Side-chain requirements of a minibinder against bacterial gluconokinase

A lysine at the end of a glycine-rich loop was the most distinctive residue of the site on bacterial gluconokinase, its positive charge and the neighbouring backbone amides forming a natural seat for an anion. Every structure and effect on binding described here is an estimate from computational prediction, and none was measured.

Target sequence: MAAPLPPLLVVMGVSGSGKSTVGAALAQRLGVPFADADDFHPPANIAKMTAGYALDDDDRHPWLEAIGEWLEEHAPRGGVISCSALKRSYRDQLRDHAPSISLVHLHGSREVIARRQSSRPGHFMPTSLLDSQFATLEPLGADEHGLVIDVDQEVDAIVDEYVARTTVRLSIVPPLNTAQES

Starting binder sequence: MDYRDEIREYIDRRAEQMEQVFRRLEDMDDEKAERIFERLLVLLAGDFTSEEFRLFRERLRENPRYYRFFGEEQ

Predicted complex (target, then binder):
Amino acid sequence: MAAPLPPLLVVMGVSGSGKSTVGAALAQRLGVPFADADDFHPPANIAKMTAGYALDDDDRHPWLEAIGEWLEEHAPRGGVISCSALKRSYRDQLRDHAPSISLVHLHGSREVIARRQSSRPGHFMPTSLLDSQFATLEPLGADEHGLVIDVDQEVDAIVDEYVARTTVRLSIVPPLNTAQES
Amino acid sequence: MDYRDEIREYIDRRAEQMEQVFRRLEDMDDEKAERIFERLLVLLAGDFTSEEFRLFRERLRENPRYYRFFGEEQ
């Protein structure tokens, strides 16, 4: 009998959802490496944004390829990457590299996310940018492996919720790190 | 390793990236540099929580050039 694959997670959501912090906390809990998709932009993307231009999907393609390669490399041992992954087509590109990924969508209503951003001292994020991200966001499809977790809770509570929902039979089965399902 | 230490290192990397890019912007007029800085904030810091963003800004405050773009005093 083949052992279950270790968890390979993409923590997704709009700006202000806490993907990097939750992702790092999940990786620590699961005992796997963490990476942030923002570290994967090719130099051409950095140069374009430095020149004052927004990225388009052609710019995102090589970025998503680099992320997919990281996921493929880490599939045997597990890993967590934080990546907005707002469109289904972006998630499909990642899944082509690593079919075993599971999405963790840190969800908050536009109102909840906006309040979190507006209450942060010195934070500078135009509201039109948040509107654009919500307009771009395509929720997880019913055929996508993953789950949706409310952003409006403490980081440790989000991590506990993930663990509880992926190990529903803990009292009967071995510990999560050897679990038959995740 | 505590994930908070890992996030602190992540914040430091983002601040270093921003500083490198901003040095390339230093000869631009303030209005143009501010617009580019806003877009870079989304790329490099857009997912920070309020606490993470505060730490990011504090890292950048070691360079007085950034103060005017945040609209804050020392």
């Amino acid at each position: 009998m083949a052992a279950p694959l270790p968890p390979l997670l993409v923590v997704m959501g709009v700006s202000g959802s806490g993907k990097s912090t939750v992702g790092a906390a999940l990786a620590q809990r699961l005992g796997v490496p963490f990476a942030d998709a923002d570290d994967f932009h090719p130099p051409a993307n950095i140069a374009k944004m430095t020149a004052g231009y927004a990225l388009d999907d052609d710019d995102r393609h090589p970025w998503l390829e680099a992320i997919g390669e990281w996921l493929e490399e880490h599939a045997p041992r597990g890993g967590v990457i934080s990546c907005s992954a707002l469109k289904r087509s972006y998630r499909d590109q990642l899944r082509d590299h690593a079919p075993s990924i599971s999405l963790v969508h840190l969800h908050g209503s536009r109102e909840v996310i906006a309040r979190r951003q507006s209450s942060r001292p010195g934070h500078f994020m135009p509201t039109s940018l948040l509107d654009s991200q919500f307009a771009t966001l395509e929720p997880l499809g019913a055929d996508e492996h993953g789950l949706v977790i409310d952003v409006d809770q403490e980081v440790d509570a989000i991590v506990d919720e993930y663990v509880a929902r992926t190990t529903v039979r803990l009292s009967i089965v071995p510990p999560l790190n050897t679990a038959q399902e995740s | 390793m505590d994930y908070r230490d890992e996030i602190r290192e992540y914040i430091d990397r983002r601040a270093e990236q921003m500083e490198q890019v901003f040095r390339r912007l230093e000869d631009m007029d303030d209005e143009k540099a501010e617009r580019i800085f806003e877009r870079l904030l989304v790329l490099l810091a857009g997912d920070f929580t309020s606490e993470e963003f505060r730490l990011f800004r504090e890292r950048l405050r070691e360079n007085p050039r950034y103060y005017r773009f945040f609209g804050e005093e020392q």

In the starting model, the 74-residue binder laid helix 1 along the target from S20 to D39, while helix 2 reached target M49, T50 and F124. The following loop presented binder D47 to the lysine, target K19, and helix 3 lay beside the target loop carrying R120. Each variant was made from, and compared with, the best design so far, termed the incumbent. Residues belong to the binder unless assigned to the target.

1. Predicted binding after R14Y+V42Y+E52I deteriorated sharply. In the incumbent, R14 of helix 1 formed a salt bridge with target D39, V42 of helix 2 rested against target M125 and L129, and E52 of helix 3 hydrogen-bonded to target T21. The variant could not be placed reliably. Removal of the two charged groups was a plausible cause, although no edit was isolated.

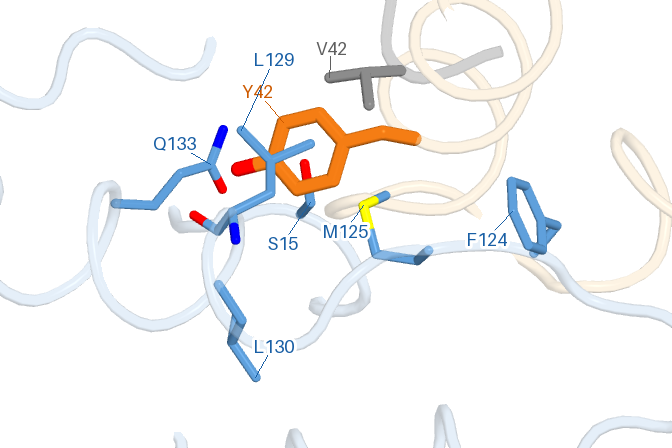
V42Y is overlaid on the earlier pose near target F124, M125 and L129, with the old side chain gray, the new one orange and target residues blue. The close-ups each come from a single predicted structure, whose polar contacts are dashed; the text goes by what most predictions agree on, which may be fewer bonds.

2. The Y3F+E52T variant was set against the incumbent, and its modelled binding was far inferior. Y3, at the start of helix 1, had lain against target A24, A25, Q28 and V155. Phenylalanine lacks its hydroxyl, and threonine may be too short to replace the bond from E52 to target T21, but no dependable pose emerged to distinguish these explanations.

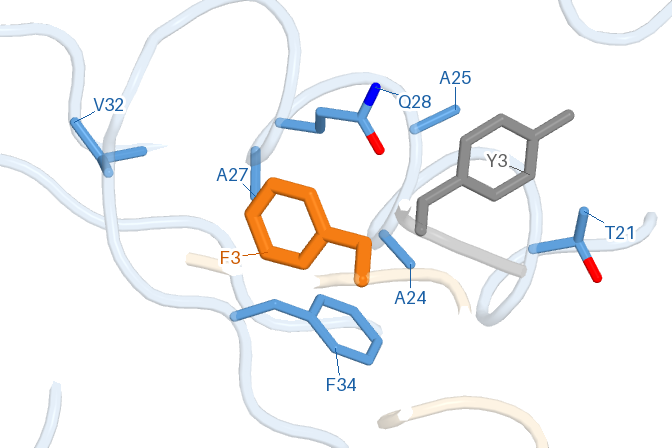
Y3F is superimposed on the earlier pose beside target A24, A25 and Q28.

3. With R13N introduced, predicted affinity fell steeply. R13 of helix 1 had formed a salt bridge with target D39, and without it the binder's placement became uncertain. Since asparagine is short and neutral, this single edit suggested that the acidic patch called for a long, positive side chain.

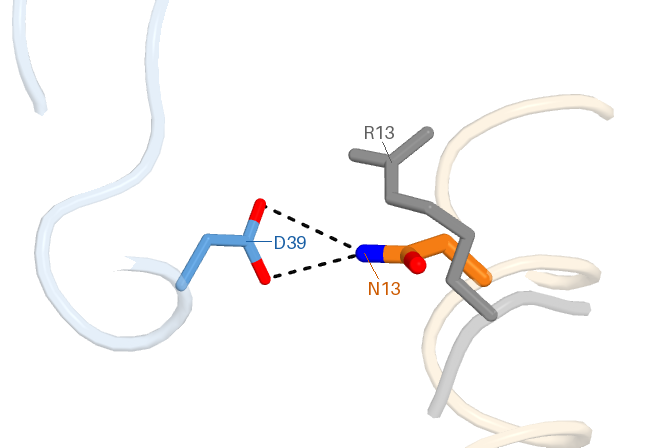
R13N is shown with target D39.

4. Computed binding after L41A+D47S+S50E deteriorated. L41 of helix 2 had contacted target F124, D47 had paired with target K19, and S50 of helix 3 had grazed target R116 and R120. The variant had no well-defined pose, and either the smaller hydrophobic surface or the missing loop carboxylate could have contributed.

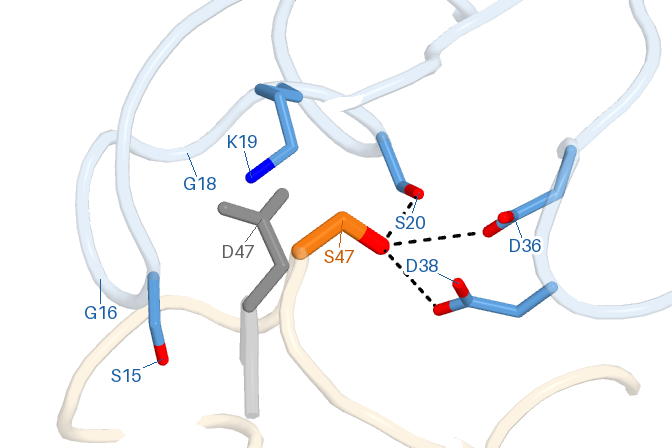
D47S is shown among target G16, G18, K19 and S20.

5. The R39H variant was inferior to the incumbent in predicted binding. From helix 2, R39 had donated a hydrogen bond to the backbone of target G52. Histidine, shorter and mostly uncharged, probably could not substitute, although the complex was too uncertain to confirm this.

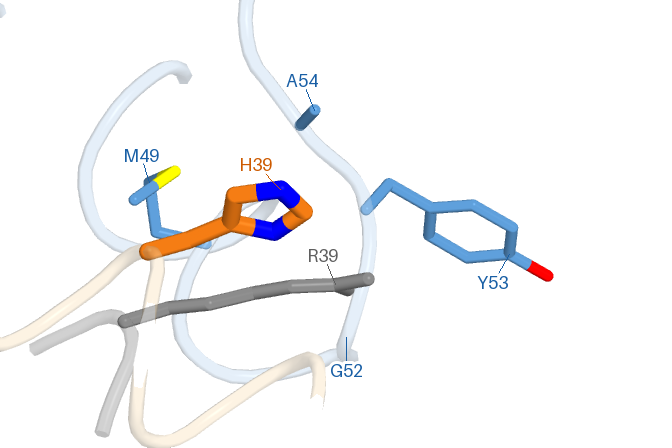
R39H appears beside target M49, G52, Y53 and A54.

6. With E6G+T49Q+F53A introduced, expected affinity fell greatly. E6 of helix 1 had touched target F34, T49 in the loop had brushed target R120, and F53 of helix 3 had leaned on target H123. No trustworthy arrangement was obtained. Glycine may have loosened the helix, while alanine removed an aromatic packing surface.

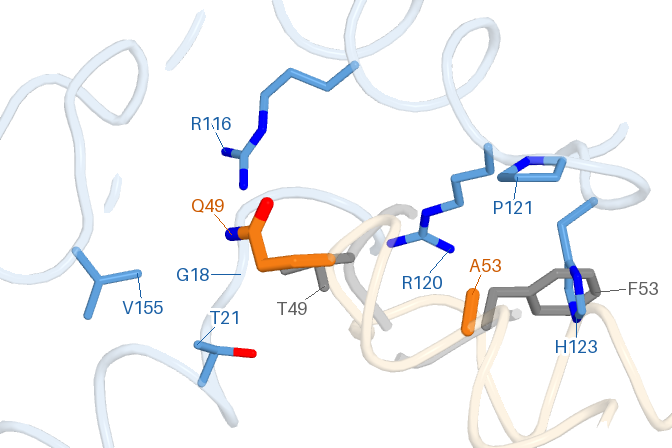
T49Q+F53A is shown with target T21, R116, R120 and H123.

7. Modelled binding after D2H+E6D+R39K deteriorated markedly. D2, near the amino terminus, had only skimmed target Q28. The other edits preserved charge but shortened the side chains that had met target F34 and G52. Geometry may therefore have mattered beyond charge, though the unresolved pose left the cause open.

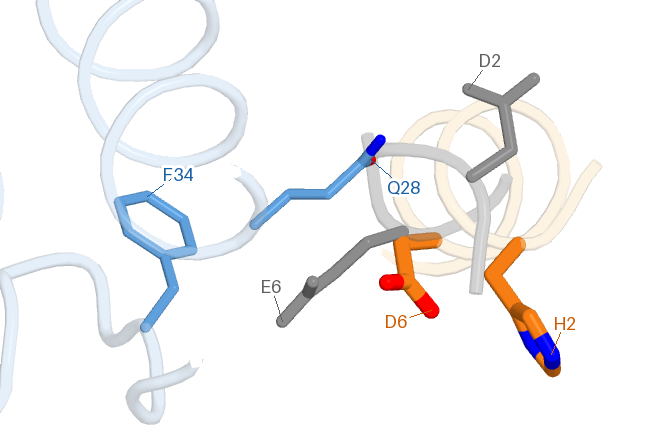
D2H+E6D is laid onto the earlier pose near target Q28 and F34.

8. The L44Y variant was set against the incumbent, still the starting design, and its predicted binding was superior. Neither side chain at this helix 2 position contacted the target steadily. Elsewhere, Y3 exchanged its contact with target A24 and its backbone bond to target Q28 for packing against target R29, D156 and V159, and E6 left target F34. These shifts did not clearly explain the gain, which may have arisen within the binder's own fold. L44Y was carried forward.

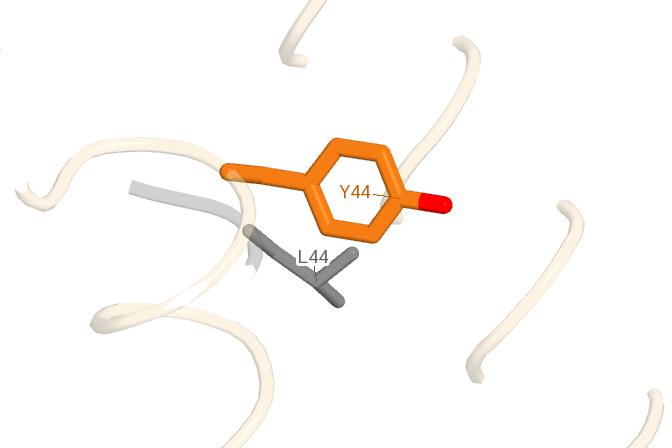
L44Y is shown alone, with no target residue close enough to draw.

9. With L43F+T49Q+S50W introduced, computed affinity fell sharply. F43 of helix 2 added target H41 and I46 to its neighbours, Q49 reached target T21, and Y3 lost its recently acquired contacts. W50 lay against target S119, R120 and P121, but lacked the hydrogen bonds that S50 had made to the backbone of target R116 and S119. The added packing possibly failed to compensate for those bonds.

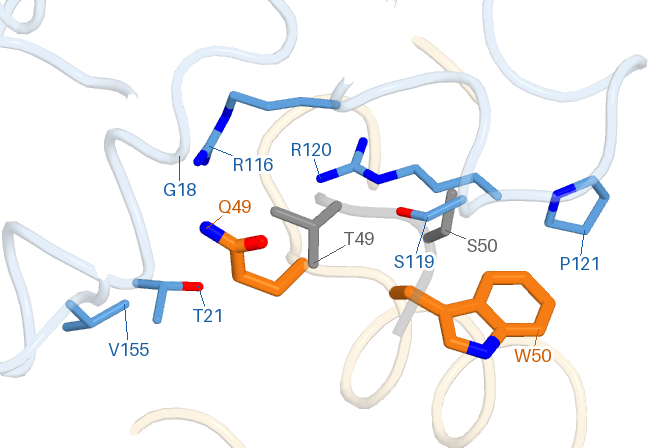
T49Q+S50W appears with target T21, R116, S119, R120 and P121.

10. Predicted binding after I36E+L40I+V42G deteriorated. Along helix 2, position 36 remained marginal and I40 retained the contact with target T50, but G42 only grazed target F124, against which valine had packed. The pose shifted, altering the contacts of helix 1. Glycine's lack of a side chain and poor helix propensity offered one explanation.

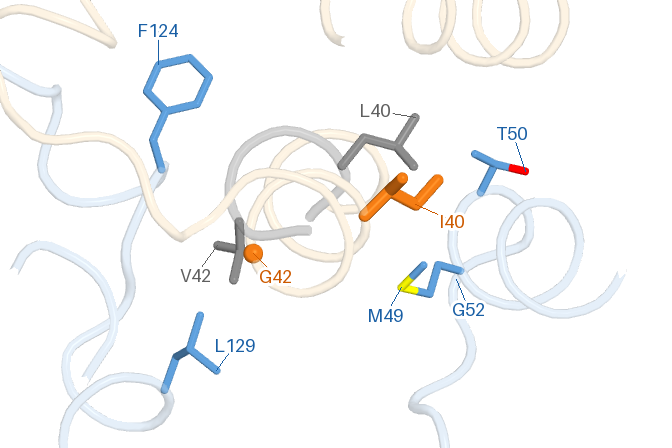
L40I+V42G is shown near target T50, F124 and L129, with the old binder laid onto the new pose.

11. Compared with the incumbent, the A45D+G46L+D47S variant was far inferior in modelled binding. A45 had lain at the edge of target R120, and the G46 backbone had bonded to target S15, G16 and R120. D47 had accepted hydrogen bonds from the target backbone along G16 to S20 while pairing with target K19, much as a phosphate would. The variant found no convincing pose, perhaps because leucine crowded this tight turn and serine could not replace the anion.

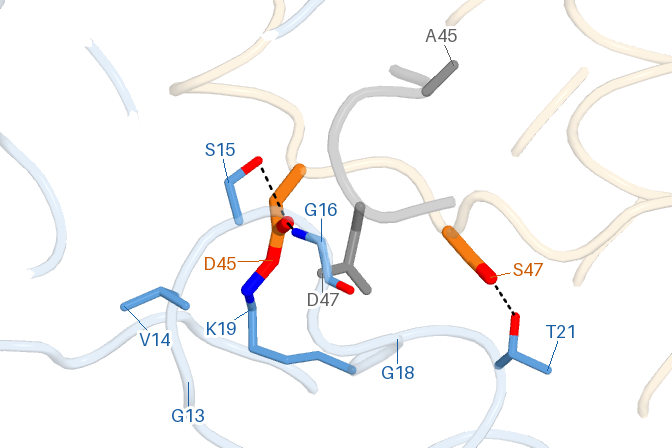
A45D+D47S is shown against target S15, G16, G18 and K19.

12. With R14Q+R39S introduced, predicted affinity dropped steeply. R14 had formed salt bridges with target D36, D38 and D39, while R39 had bonded to the backbone of target T50 and A51. The binder could no longer be positioned with confidence, consistent with a role for one or both arginines at these oxygen-rich surfaces.

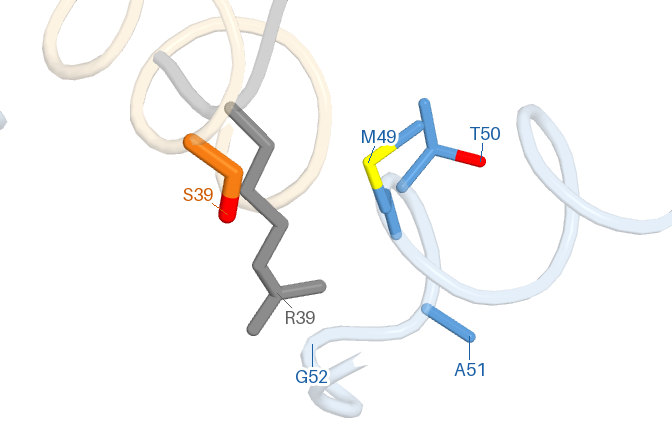
R39S is overlaid on the earlier pose beside target T50, A51 and G52.

13. Computed binding after Y10L+E34M+S50D improved. L10 of helix 1 kept contact with target D36 but gave up the tyrosine's hydrogen bonds, and position 34 of helix 2 still had no steady target partner. D50 lost the bonds to target R116, but bonded to both backbone and side chain of target S119 and formed a salt bridge with target R120. Y3 also returned towards its original contacts. A short acidic residue plausibly suited this basic loop, although its contribution was not isolated. All three edits were retained.

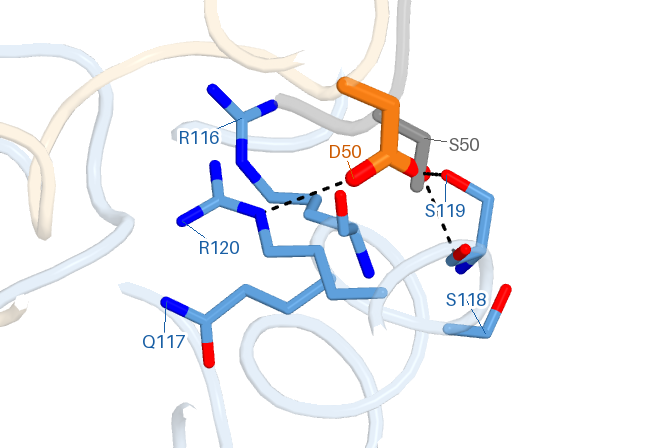
S50D is shown with target R116, Q117, S119 and R120.

14. The L40F+L43M+F53Y variant was set against the incumbent, and its expected binding was superior. F40 added target I46 to the existing contacts with target M49 and T50, while M43 extended from target M49 to D38 and H41. Y53 kept the same neighbours, target R120 and F124, and E6 lost a contact with target A24. Fuller coverage of the largely nonpolar patch around target M49 was a likely reason for the gain, and the variant became the incumbent.

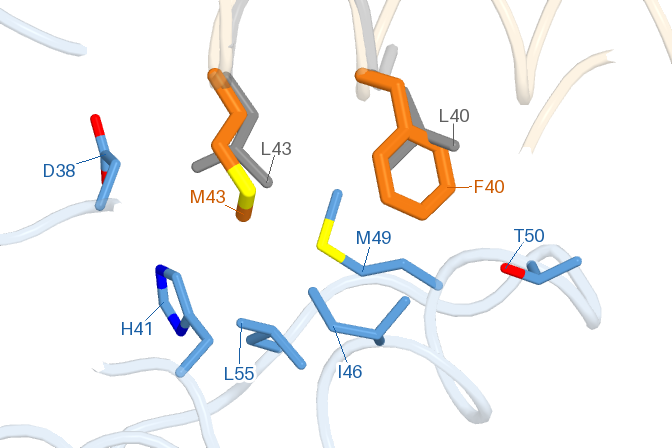
L40F+L43M appears against target H41, I46, M49 and T50.

15. With E6T+V42W introduced, predicted affinity rose. T6 touched target A24 as well as F34, and W42 lay against target S15 and L129, whereas valine had met target M125. Threonine's methyl group may have suited its nonpolar neighbours, and the broad indole appeared to span two target loops. Both edits were kept, their separate effects unknown.

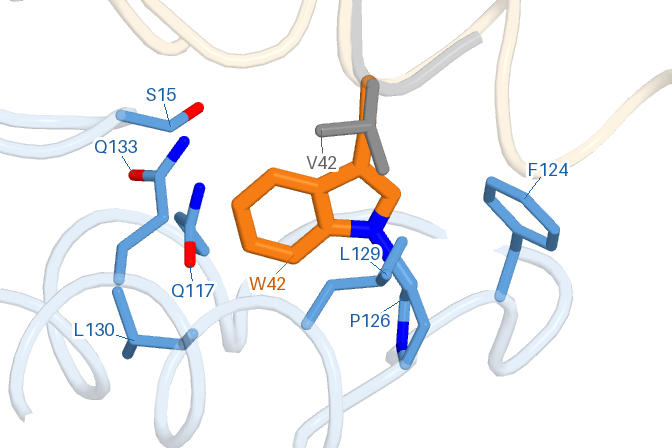
V42W is shown among target S15, F124, P126 and L129.

The best design overall carried E6T+Y10L+E34M+L40F+V42W+L43M+L44Y+S50D+F53Y. Its predicted binding was far better than that of the starting design, and its interface was modelled with confidence.

Final binder sequence: MDYRDTIRELIDRRAEQMEQVFRRLEDMDDEKAMRIFERFLWMYAGDFTDEEYRLFRERLRENPRYYRFFGEEQ

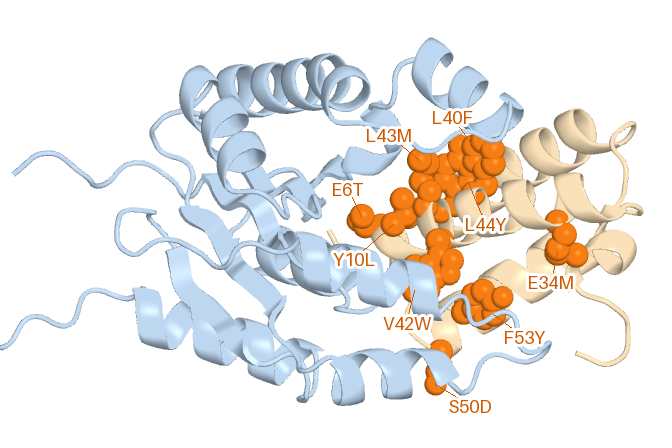
The whole final complex is shown with the target pale blue, the binder pale orange and side chains that differ from the start as orange spheres.

Taken together, the predictions favoured a binder anchored by polar contacts. G46 and D47 supplied a compact turn and a carboxylate to the target's glycine-rich loop and K19, while R13 and R14 supplied long cations to target D36 and D39. Arginine was also preferred at position 39, and Y3 and E52 were retained against the target helix bearing T21 and Q28. Among these anchors, only R13 and R39 were tested singly.

Around them, the predictions favoured large hydrophobic residues on helix 2, with F40 and M43 beside target M49, L41 against target F124, and W42 against target L129. Tyrosine helped at position 44 without steady target contact, and T6 and D50 belonged to improved combinations, the latter finally bonding to target S119. The changes to avoid were shortening the interface arginines and, on the weaker evidence of combined edits, removing the acids at positions 47 and 52, adding bulk at 46 or 50, and placing glycine within the helices.